# Mutating a nanobody against a Rugosimonospora DUF4258 protein

Target, a DUF4258 domain-containing protein (possibly just one domain): MRRHRRMVGNIIQERLARLSELSRSELEQQLGLPAEHLVMGEDQRPYLMTSVLMRRPDGSIWAHVYVATGGWDEVEPVIRSAALIR

Starting nanobody: QVQLVESGGGSVQAGGSLRLSCAASGNIFSFQEVGWFRQGPGKEREGVASILPTFRYPYYTDSVKGRFTISQDNAKNTIYLQMNSLKPEDTAMYFCAGIGRDWYLKSPRERFGYWGRGTQVTVSS

Predicted structure:
């Protein structure tokens, strides 16, 4: 369980790092447009990663990332959110 | 709007088997992930098993691996949970739940946007 969740967390962090490299203009072009990526984990299983960029009322841009089959530990799916632009 | 309805619960002696069904009223492929939670008396709700309808890839919590099998029947828009070698610890209300492809429109604190009413499983020693 813990190795699986750590592996999924690394997949999410790689996606967030790529998104953080984009310019404000590039991020704004992707607002509200979900992106799907099939990622092979270290366990040789596919993981469907879906990410979307959303603007908050304060003007910040946030990424929301969900990894399907990332585990249902303690009844929570693996969904992470991070600010990309404040 | 898709609804999830569980059935197949009941009482069984330890070592027995039950098969739960989760019927979707609409297109099961509107879900990114569908699966089962359970909640025993006085316990927190916990995940049991899930499946990706598009890829048919299952996931199981450690306590049920090797005993439970999740599967899907696309023609019936139904997810099954085959529960073998049941133990008294498996006694719980079992809920079918799903994450729609529209999950990002919901609060990050919402775990699953779709839930059934539950079906009781009781395992006696």
């Amino acid at each position: 369980m813990r190795r699986h969740r750590r592996m999924v967390g690394n997949i999410i962090q790689e996606r967030l790092a790529r998104l953080s490299e984009l310019s404000r203009s590039e991020l704004e072009q992707q607002l509200g447009l979900p992106a799907e990526h099939l990622v092979m984990g270290e366990d040789q299983r596919p993981y469907l990663m879906t990410s979307v960029l959303m603007r908050r009322p304060d003007g910040s841009i946030w990424a929301h990332v969900y990894v399907a089959t990332g585990g249902w530990d303690e009844v929570e799916p693996v969904i992470r959110s991070a600010a990309l632009i404040r | 709007q898709v609804q999830l309805v569980e059935s197949g619960g009941g009482s069984v002696q330890a070592g027995g088997s039950l098969r739960l069904s989760c019927a979707a009223s609409g297109n099961i492929f509107s879900f990114q992930e569908v699966g089962w939670f359970r909640q025993g008396p006085g316990k927190e709700r916990e995940g049991v098993a899930s499946i990706l309808p598009t890829f048919r890839y299952p996931y199981y919590t450690d306590s049920v691996k090797g005993r439970f099998t999740i599967s899907q029947d696309n023609a019936k828009n139904t997810i099954y949970l085959q529960m073998n070698s049941l133990k008294p610890e498996d006694t719980a209300m079992y809920f079918c739940a799903g994450i729609g492809r529209d999950w990002y429109l919901k609060s990050p604190r919402e775990r699953f946007g779709y839930w059934g009413r539950g079906t009781q499983v009781t395992v006696s020693s």

The site combines target strands, bearing Leu48, Thr50, Tyr66 and Ile79, with a loop running from Ala68 to Pro77. All three of the binder's CDR loops reach it, as does some framework. Numbering is sequential along each chain rather than by an antibody scheme.

However plausible, the structures and binding effects here are only predictions, never measurements. Each design mutates the current lead, initially the starting nanobody.

## Glu33→Met and Leu52→Ile

What happens with methionine in CDR1 and a leucine isomer in CDR2?

Result: The pair is predicted to impair binding, and no reliable pose emerges. Glu33 hydrogen-bonds to target Tyr66, Trp72 and the Thr69 backbone, bonds that methionine probably cannot replace. Leu52's packing on target Ala68 and Thr69 may also change.

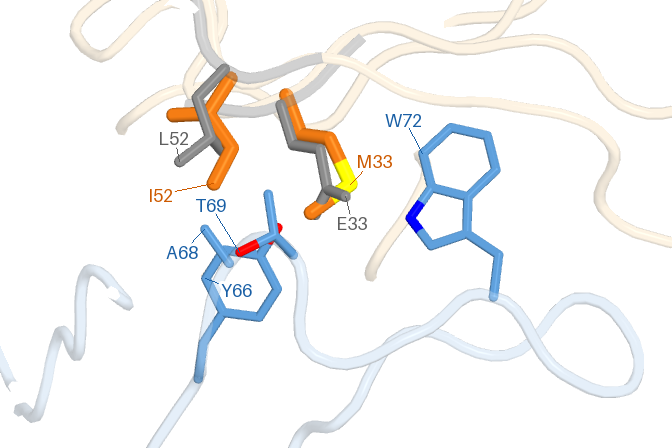
Glu33→Met and Leu52→Ile overlaid on the earlier pose near target Tyr66, Ala68, Thr69 and Trp72, with old side chains gray, new ones orange and target residues blue. The close-ups each come from a single predicted structure, whose polar contacts are dashed; the text follows the consensus of the predictions, so the two can differ.

## Ser50→Leu and Tyr57→Thr

Can CDR2 grow at one position and shrink at another?

Result: This design is predicted to bind more weakly. Its placement is uncertain, but leucine may crowd target Trp72, which Ser50 touches, while threonine may fall short of target Pro46.

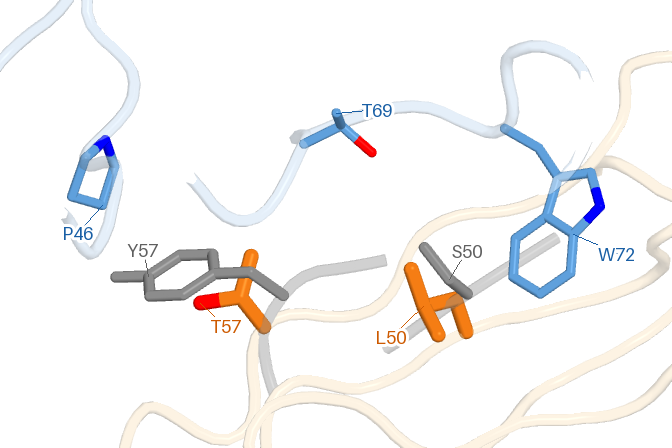
Ser50→Leu and Tyr57→Thr with target Pro46, Thr69 and Trp72.

## Leu52→Lys and Phe55→Tyr

How does a more polar CDR2 fare?

Result: The change is computed to be strongly unfavorable, with no dependable pose. The original residues rest on target Ala68, Thr69 and Leu48, where burying a charge or hydroxyl could be costly.

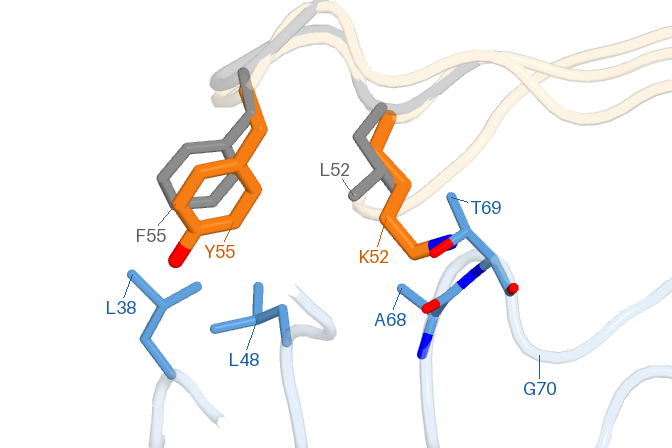
Leu52→Lys and Phe55→Tyr overlaid on the earlier pose near target Leu48, Ala68 and Thr69.

## Leu52→Phe and Tyr104→Gly

What if CDR2 gains a ring and CDR3 loses one?

Result: The exchange is predicted to be neutral, so the current lead stays. Glycine gives up target Pro34 and Val52, while Phe52 reaches target Leu38 and Pro46 in a shifted pose. Gains and losses may cancel.

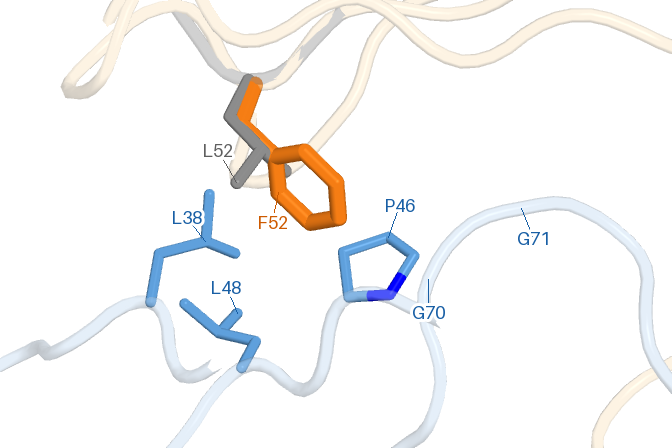
Leu52→Phe near target Leu38 and Pro46, with the old binder overlaid on the new pose.

## Gln32→Phe and Tyr59→Thr

Does adding a ring in CDR1 offset removing one in CDR2?

Result: Together they are predicted to be highly deleterious, and the pose is unresolved. Phenylalanine cannot make Gln32's hydrogen bond to target Thr50, and threonine may not reach target Gly71 as Tyr59 does.

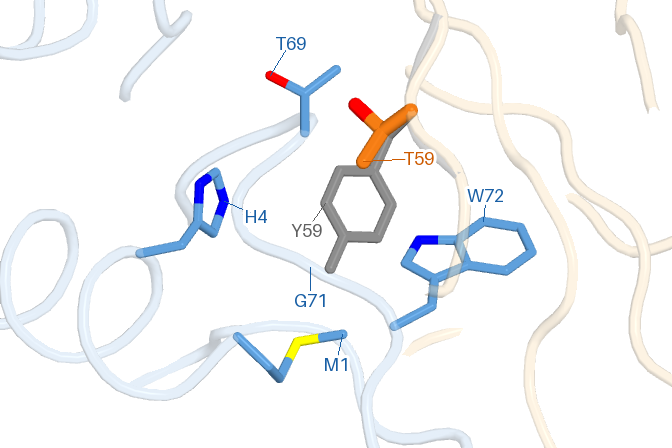
Tyr59→Thr overlaid on the earlier pose near target Gly71 and Trp72.

## Glu33→Tyr and Tyr57→Phe

What follows when CDR1 takes a tyrosine and CDR2 drops a hydroxyl?

Result: Weaker binding is predicted, without a trustworthy pose. Phe57 retains a ring for target Pro46, so suspicion falls on bulky Tyr33 disrupting the hydrogen bonds around target Tyr66.

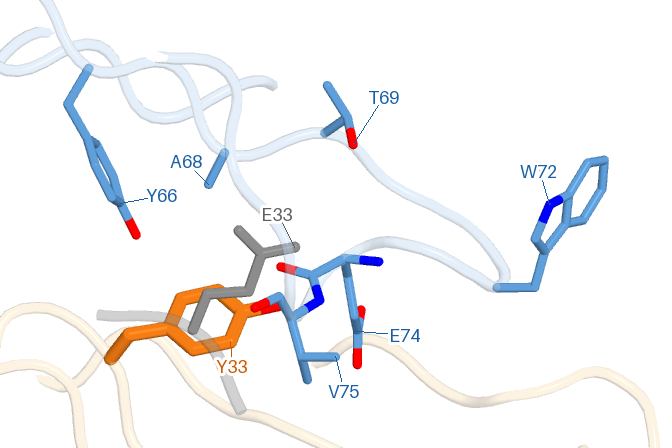
Glu33→Tyr with target Tyr66, Thr69 and Trp72.

## Arg111→His and Phe112→Trp

How do these neighboring CDR3 mutations behave?

Result: They are predicted to be harmless but no better, and are not kept. His111 meets target Ile79 and Trp112 hydrogen-bonds to target Glu76. The pose shifts, however, and binder Glu33 and Phe37 lose target Trp72, perhaps offsetting those gains.

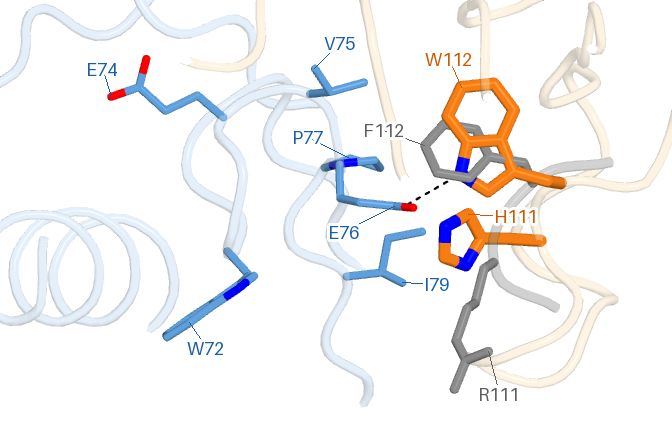
Arg111→His and Phe112→Trp with target Trp72, Glu76 and Ile79.

## Gly35→Thr and Phe112→Trp

What if the same tryptophan accompanies a threonine in CDR1?

Result: This design is predicted to bind much more tightly and becomes the current lead. Where glycine only grazes target Trp72, Thr35 packs against it and forms a hydrogen bond. Trp112 keeps the contact with target Pro77, and its ring NH allows a bond to the Val75 backbone. Since Trp112 brings no net gain alongside His111, its partner appears to matter.

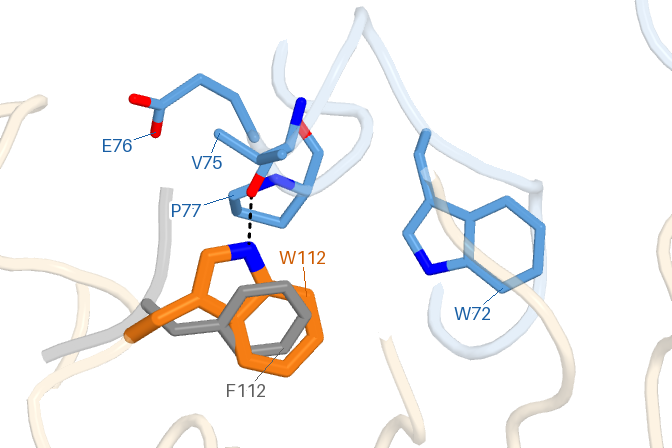
Phe112→Trp with target Val75 and Pro77.

## Tyr59→Ile and Pro108→Asn

What comes of removing a CDR2 ring and a CDR3 proline?

Result: The combination is predicted to be harmful. Ile59 keeps target Thr69 and Trp72 but loses Met1, His4 and Gly71, suggesting that a ring covers this surface better. Asn108 makes no lasting contact, and binder Thr35 loses its hydrogen bond.

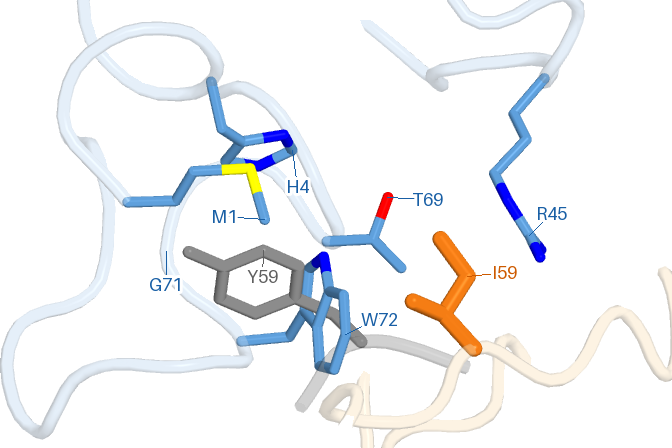
Tyr59→Ile with target Met1, His4, Thr69, Gly71 and Trp72.

## Trp103→Ile and Arg111→Gly

Can CDR3 manage with smaller side chains?

Result: These mutations are predicted to impair binding severely, leaving no credible pose. Trp103 spans target Thr50, His64, Tyr66 and Ile79, probably too broad a patch for isoleucine. Glycine also removes the side chain that Arg111 lays on target Ile79.

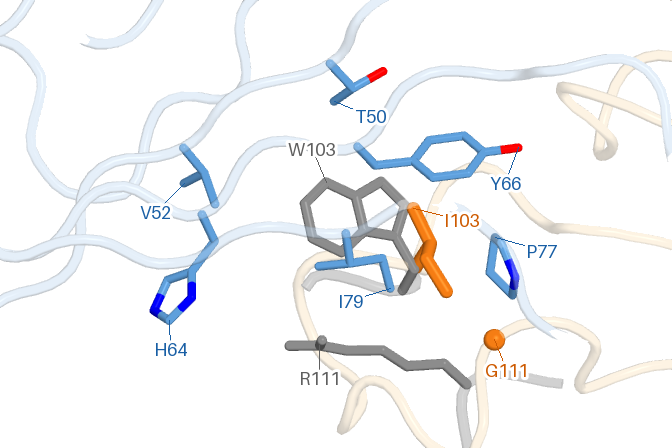
Trp103→Ile and Arg111→Gly with target Thr50, His64, Tyr66 and Ile79.

## Tyr57→Arg and Tyr104→Leu

What happens when CDR2 and CDR3 each give up a tyrosine?

Result: Much weaker binding is predicted, and the pose is undetermined. Arginine may suit nonpolar target Pro46 poorly. Tyr104 covers target Pro34 and Val52, but its earlier removal in a neutral pair cautions against blaming that loss alone.

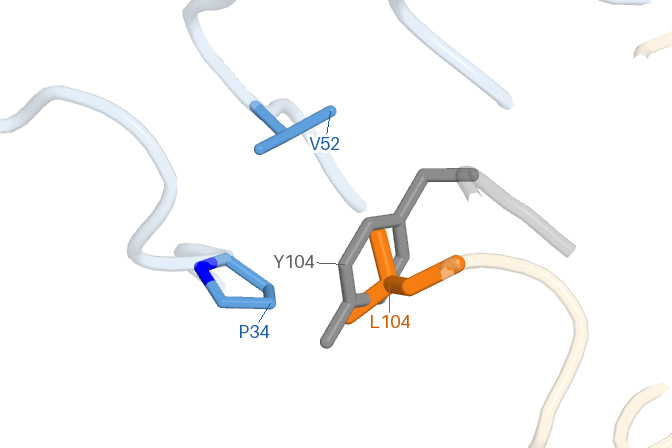
Tyr104→Leu overlaid on the earlier pose near target Pro34 and Val52.

## Thr35→Pro and Tyr104→Phe

Do these CDR1 and CDR3 hydroxyls matter?

Result: The pair is computed to be unfavorable. Phe104 preserves the contacts with target Pro34 and Val52, whereas Pro35 loses target Trp72 and might distort the backbone, making it the likelier cause.

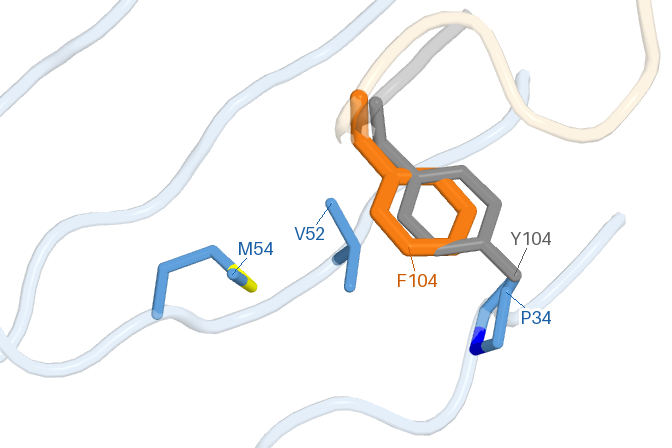
Tyr104→Phe with target Pro34 and Val52.

## Arg101→Asn and Arg111→Trp

How does CDR3 fare with less positive charge?

Result: The design is predicted to bind more weakly. Trp111 still touches target Ile79, but uncharged Asn101 forfeits the salt bridge to target Glu36, a plausible cost. The pose also moves, separating binder Glu33 from target Ala68 and Thr69.

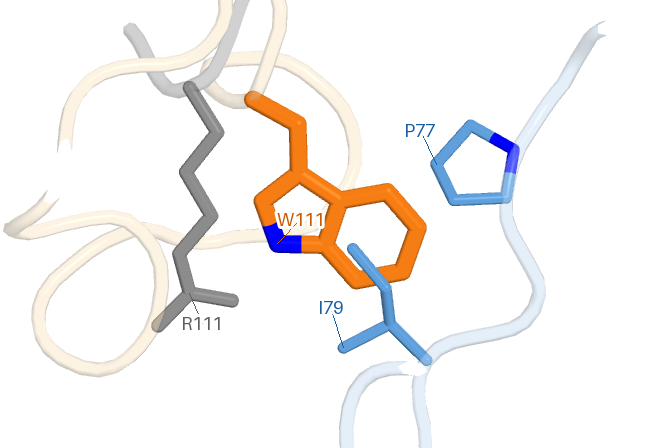
Arg111→Trp with target Pro77 and Ile79.

## Tyr104→Trp and Pro108→Asn

What about a larger ring and a more flexible backbone in CDR3?

Result: The effect is predicted to be deleterious. Trp104 spreads onto the patch that binder Trp103 occupies in the current lead, and the pose shifts. Binder Glu33 loses its bonds to target Tyr66 and Thr69, which may outweigh the added packing. Asn108 again finds no stable partner.

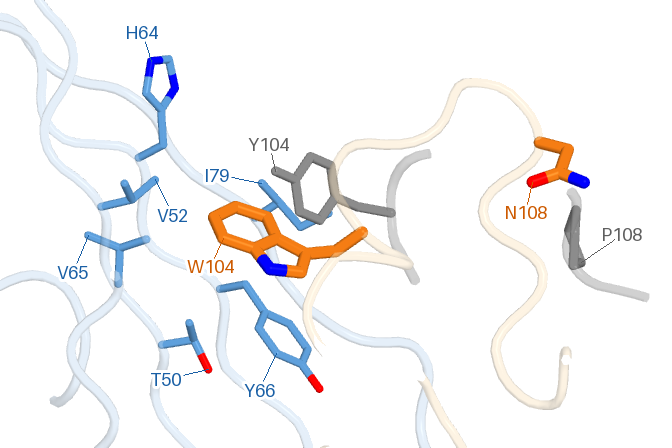
Tyr104→Trp and Pro108→Asn near target Thr50, His64 and Tyr66, with the old binder overlaid on the new pose.

## Thr35→Arg and Phe55→Asn

How do these polar replacements in CDR1 and CDR2 perform?

Result: They are predicted to be neutral and are not carried forward. In a shifted pose, Arg35 bonds to the target's Val75 backbone instead of Trp72, and Asn55 bonds to target Glu36. Binder Glu33 loses target Ala68 and Thr69, possibly evening the balance.

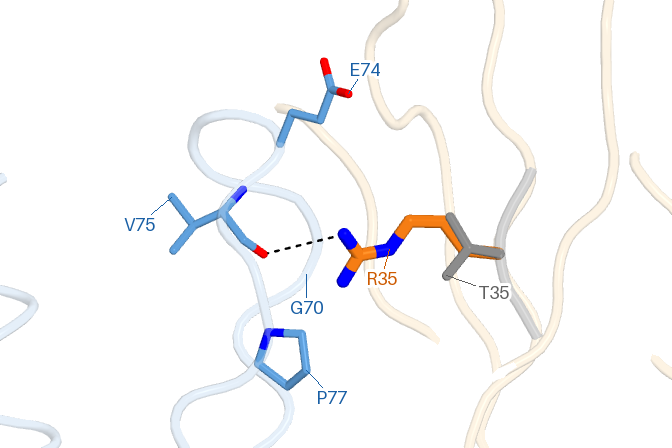
Thr35→Arg near target Val75, with the old binder overlaid on the new pose.

## Glu33→Gln and Leu105→Ala

What if CDR1 sheds a charge while CDR3 is trimmed?

Result: The pair is predicted to be beneficial, giving a new current lead. Gln33 keeps the bond to target Tyr66 and trades the Thr69 backbone for that of Val75. Unlike glutamate, its amide can donate a hydrogen bond to a backbone carbonyl. The pose shifts, moving binder Thr35 from target Trp72 to Val75. Position 105 has no persistent contact before or after, though an indirect contribution remains possible.

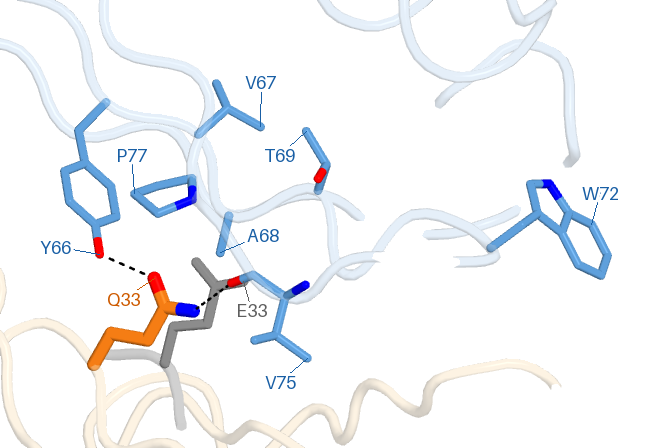
Glu33→Gln with target Tyr66, Thr69 and Val75.

## Phe55→Ile and Tyr59→Phe

Can CDR2 spare a ring and a hydroxyl?

Result: This is computed to be very unfavorable, and no convincing pose appears. Phe55 now lies across target Leu38, Pro46 and Leu48, which branched isoleucine may fit poorly. Phe59 cannot make tyrosine's bond to the target's Ala68 backbone. Either could be responsible.

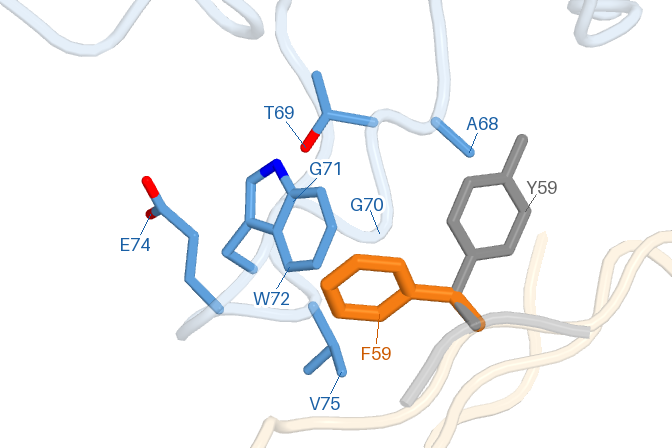
Tyr59→Phe overlaid on the earlier pose near target Ala68, Thr69 and Gly70.

## Ile99→Tyr and Arg111→Leu

What follows from an aromatic and an aliphatic replacement in CDR3?

Result: They are predicted to be very harmful, with the binder's position left in doubt. Ile99 sits against target Tyr66 and Pro77, where tyrosine may be too large. Leucine lacks the reach and charge of Arg111, which touches target Ile79.

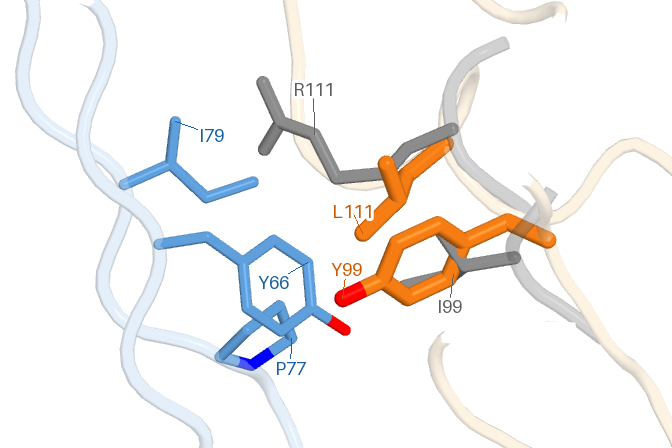
Ile99→Tyr and Arg111→Leu overlaid on the earlier pose near target Tyr66, Pro77 and Ile79.

## Leu52→Ile and Tyr59→Phe

How do these previously tried CDR2 mutations work together?

Result: They are predicted to improve binding, and both are kept. Ile52 retains target Leu48 and Ala68. Phe59 loses the hydrogen bond but keeps target Ala68, Thr69 and Gly70 and adds Val75, perhaps giving a snugger nonpolar fit. In hindsight, their earlier partners, Met33 and Ile55, look like the liabilities, although the pose has changed since Met33 was tried.

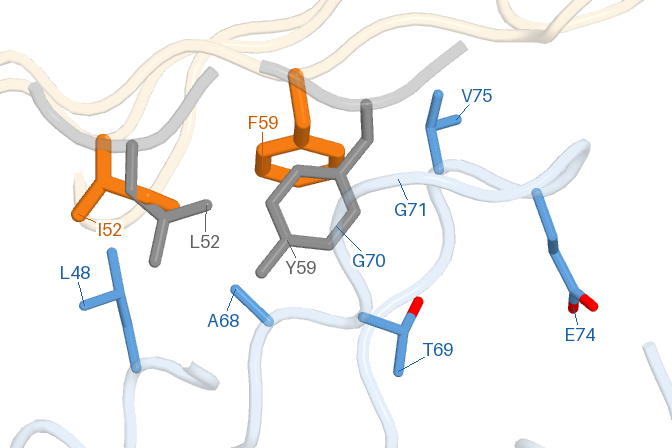
Leu52→Ile and Tyr59→Phe with target Leu48, Ala68, Thr69, Gly70 and Val75.

## The resulting nanobody

This last design is the best overall, with a confidently modelled interface and far tighter predicted binding than the start. It carries Glu33→Gln, Gly35→Thr, Leu52→Ile, Tyr59→Phe, Leu105→Ala and Phe112→Trp.

Final sequence: QVQLVESGGGSVQAGGSLRLSCAASGNIFSFQQVTWFRQGPGKEREGVASIIPTFRYPFYTDSVKGRFTISQDNAKNTIYLQMNSLKPEDTAMYFCAGIGRDWYAKSPRERWGYWGRGTQVTVSS

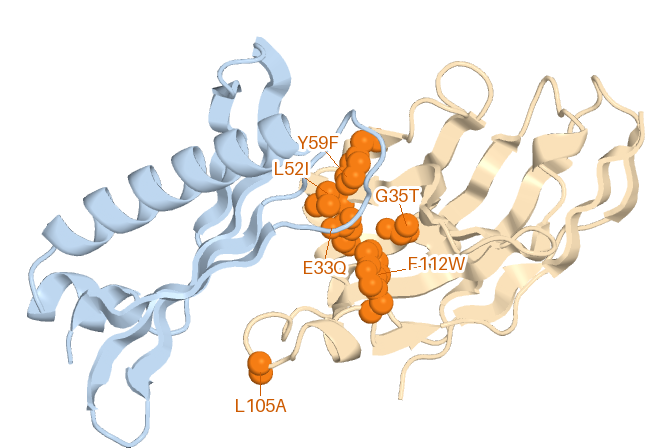
The final complex, with the target pale blue, the binder pale orange and side chains that differ from the start as orange spheres.

## What does this target want from a binder?

Because mutations come in pairs, individual preferences are inferences. On the target's strands, the predictions favor broad packing by binder Trp103, with compact Ile99 against target Tyr66 and Pro77. Binder Gln32 and Gln33 supply amide hydrogen bonds to target Thr50, Tyr66 and the Val75 backbone.

Along the target's loop, they favor small Thr35, aliphatic Ile52 and aromatic Phe59 in the binder, with Trp112 bonding to target Glu76. Binder rings at 55 and 57 cover target Leu48, while Arg101 and Arg111 pair with target Glu36 and Glu76.

The predictions discourage methionine or tyrosine at binder position 33, proline at 35, lysine at 52, isoleucine at 55, extra bulk at 99 and 104, and shrinking Trp103 or the ring at 59.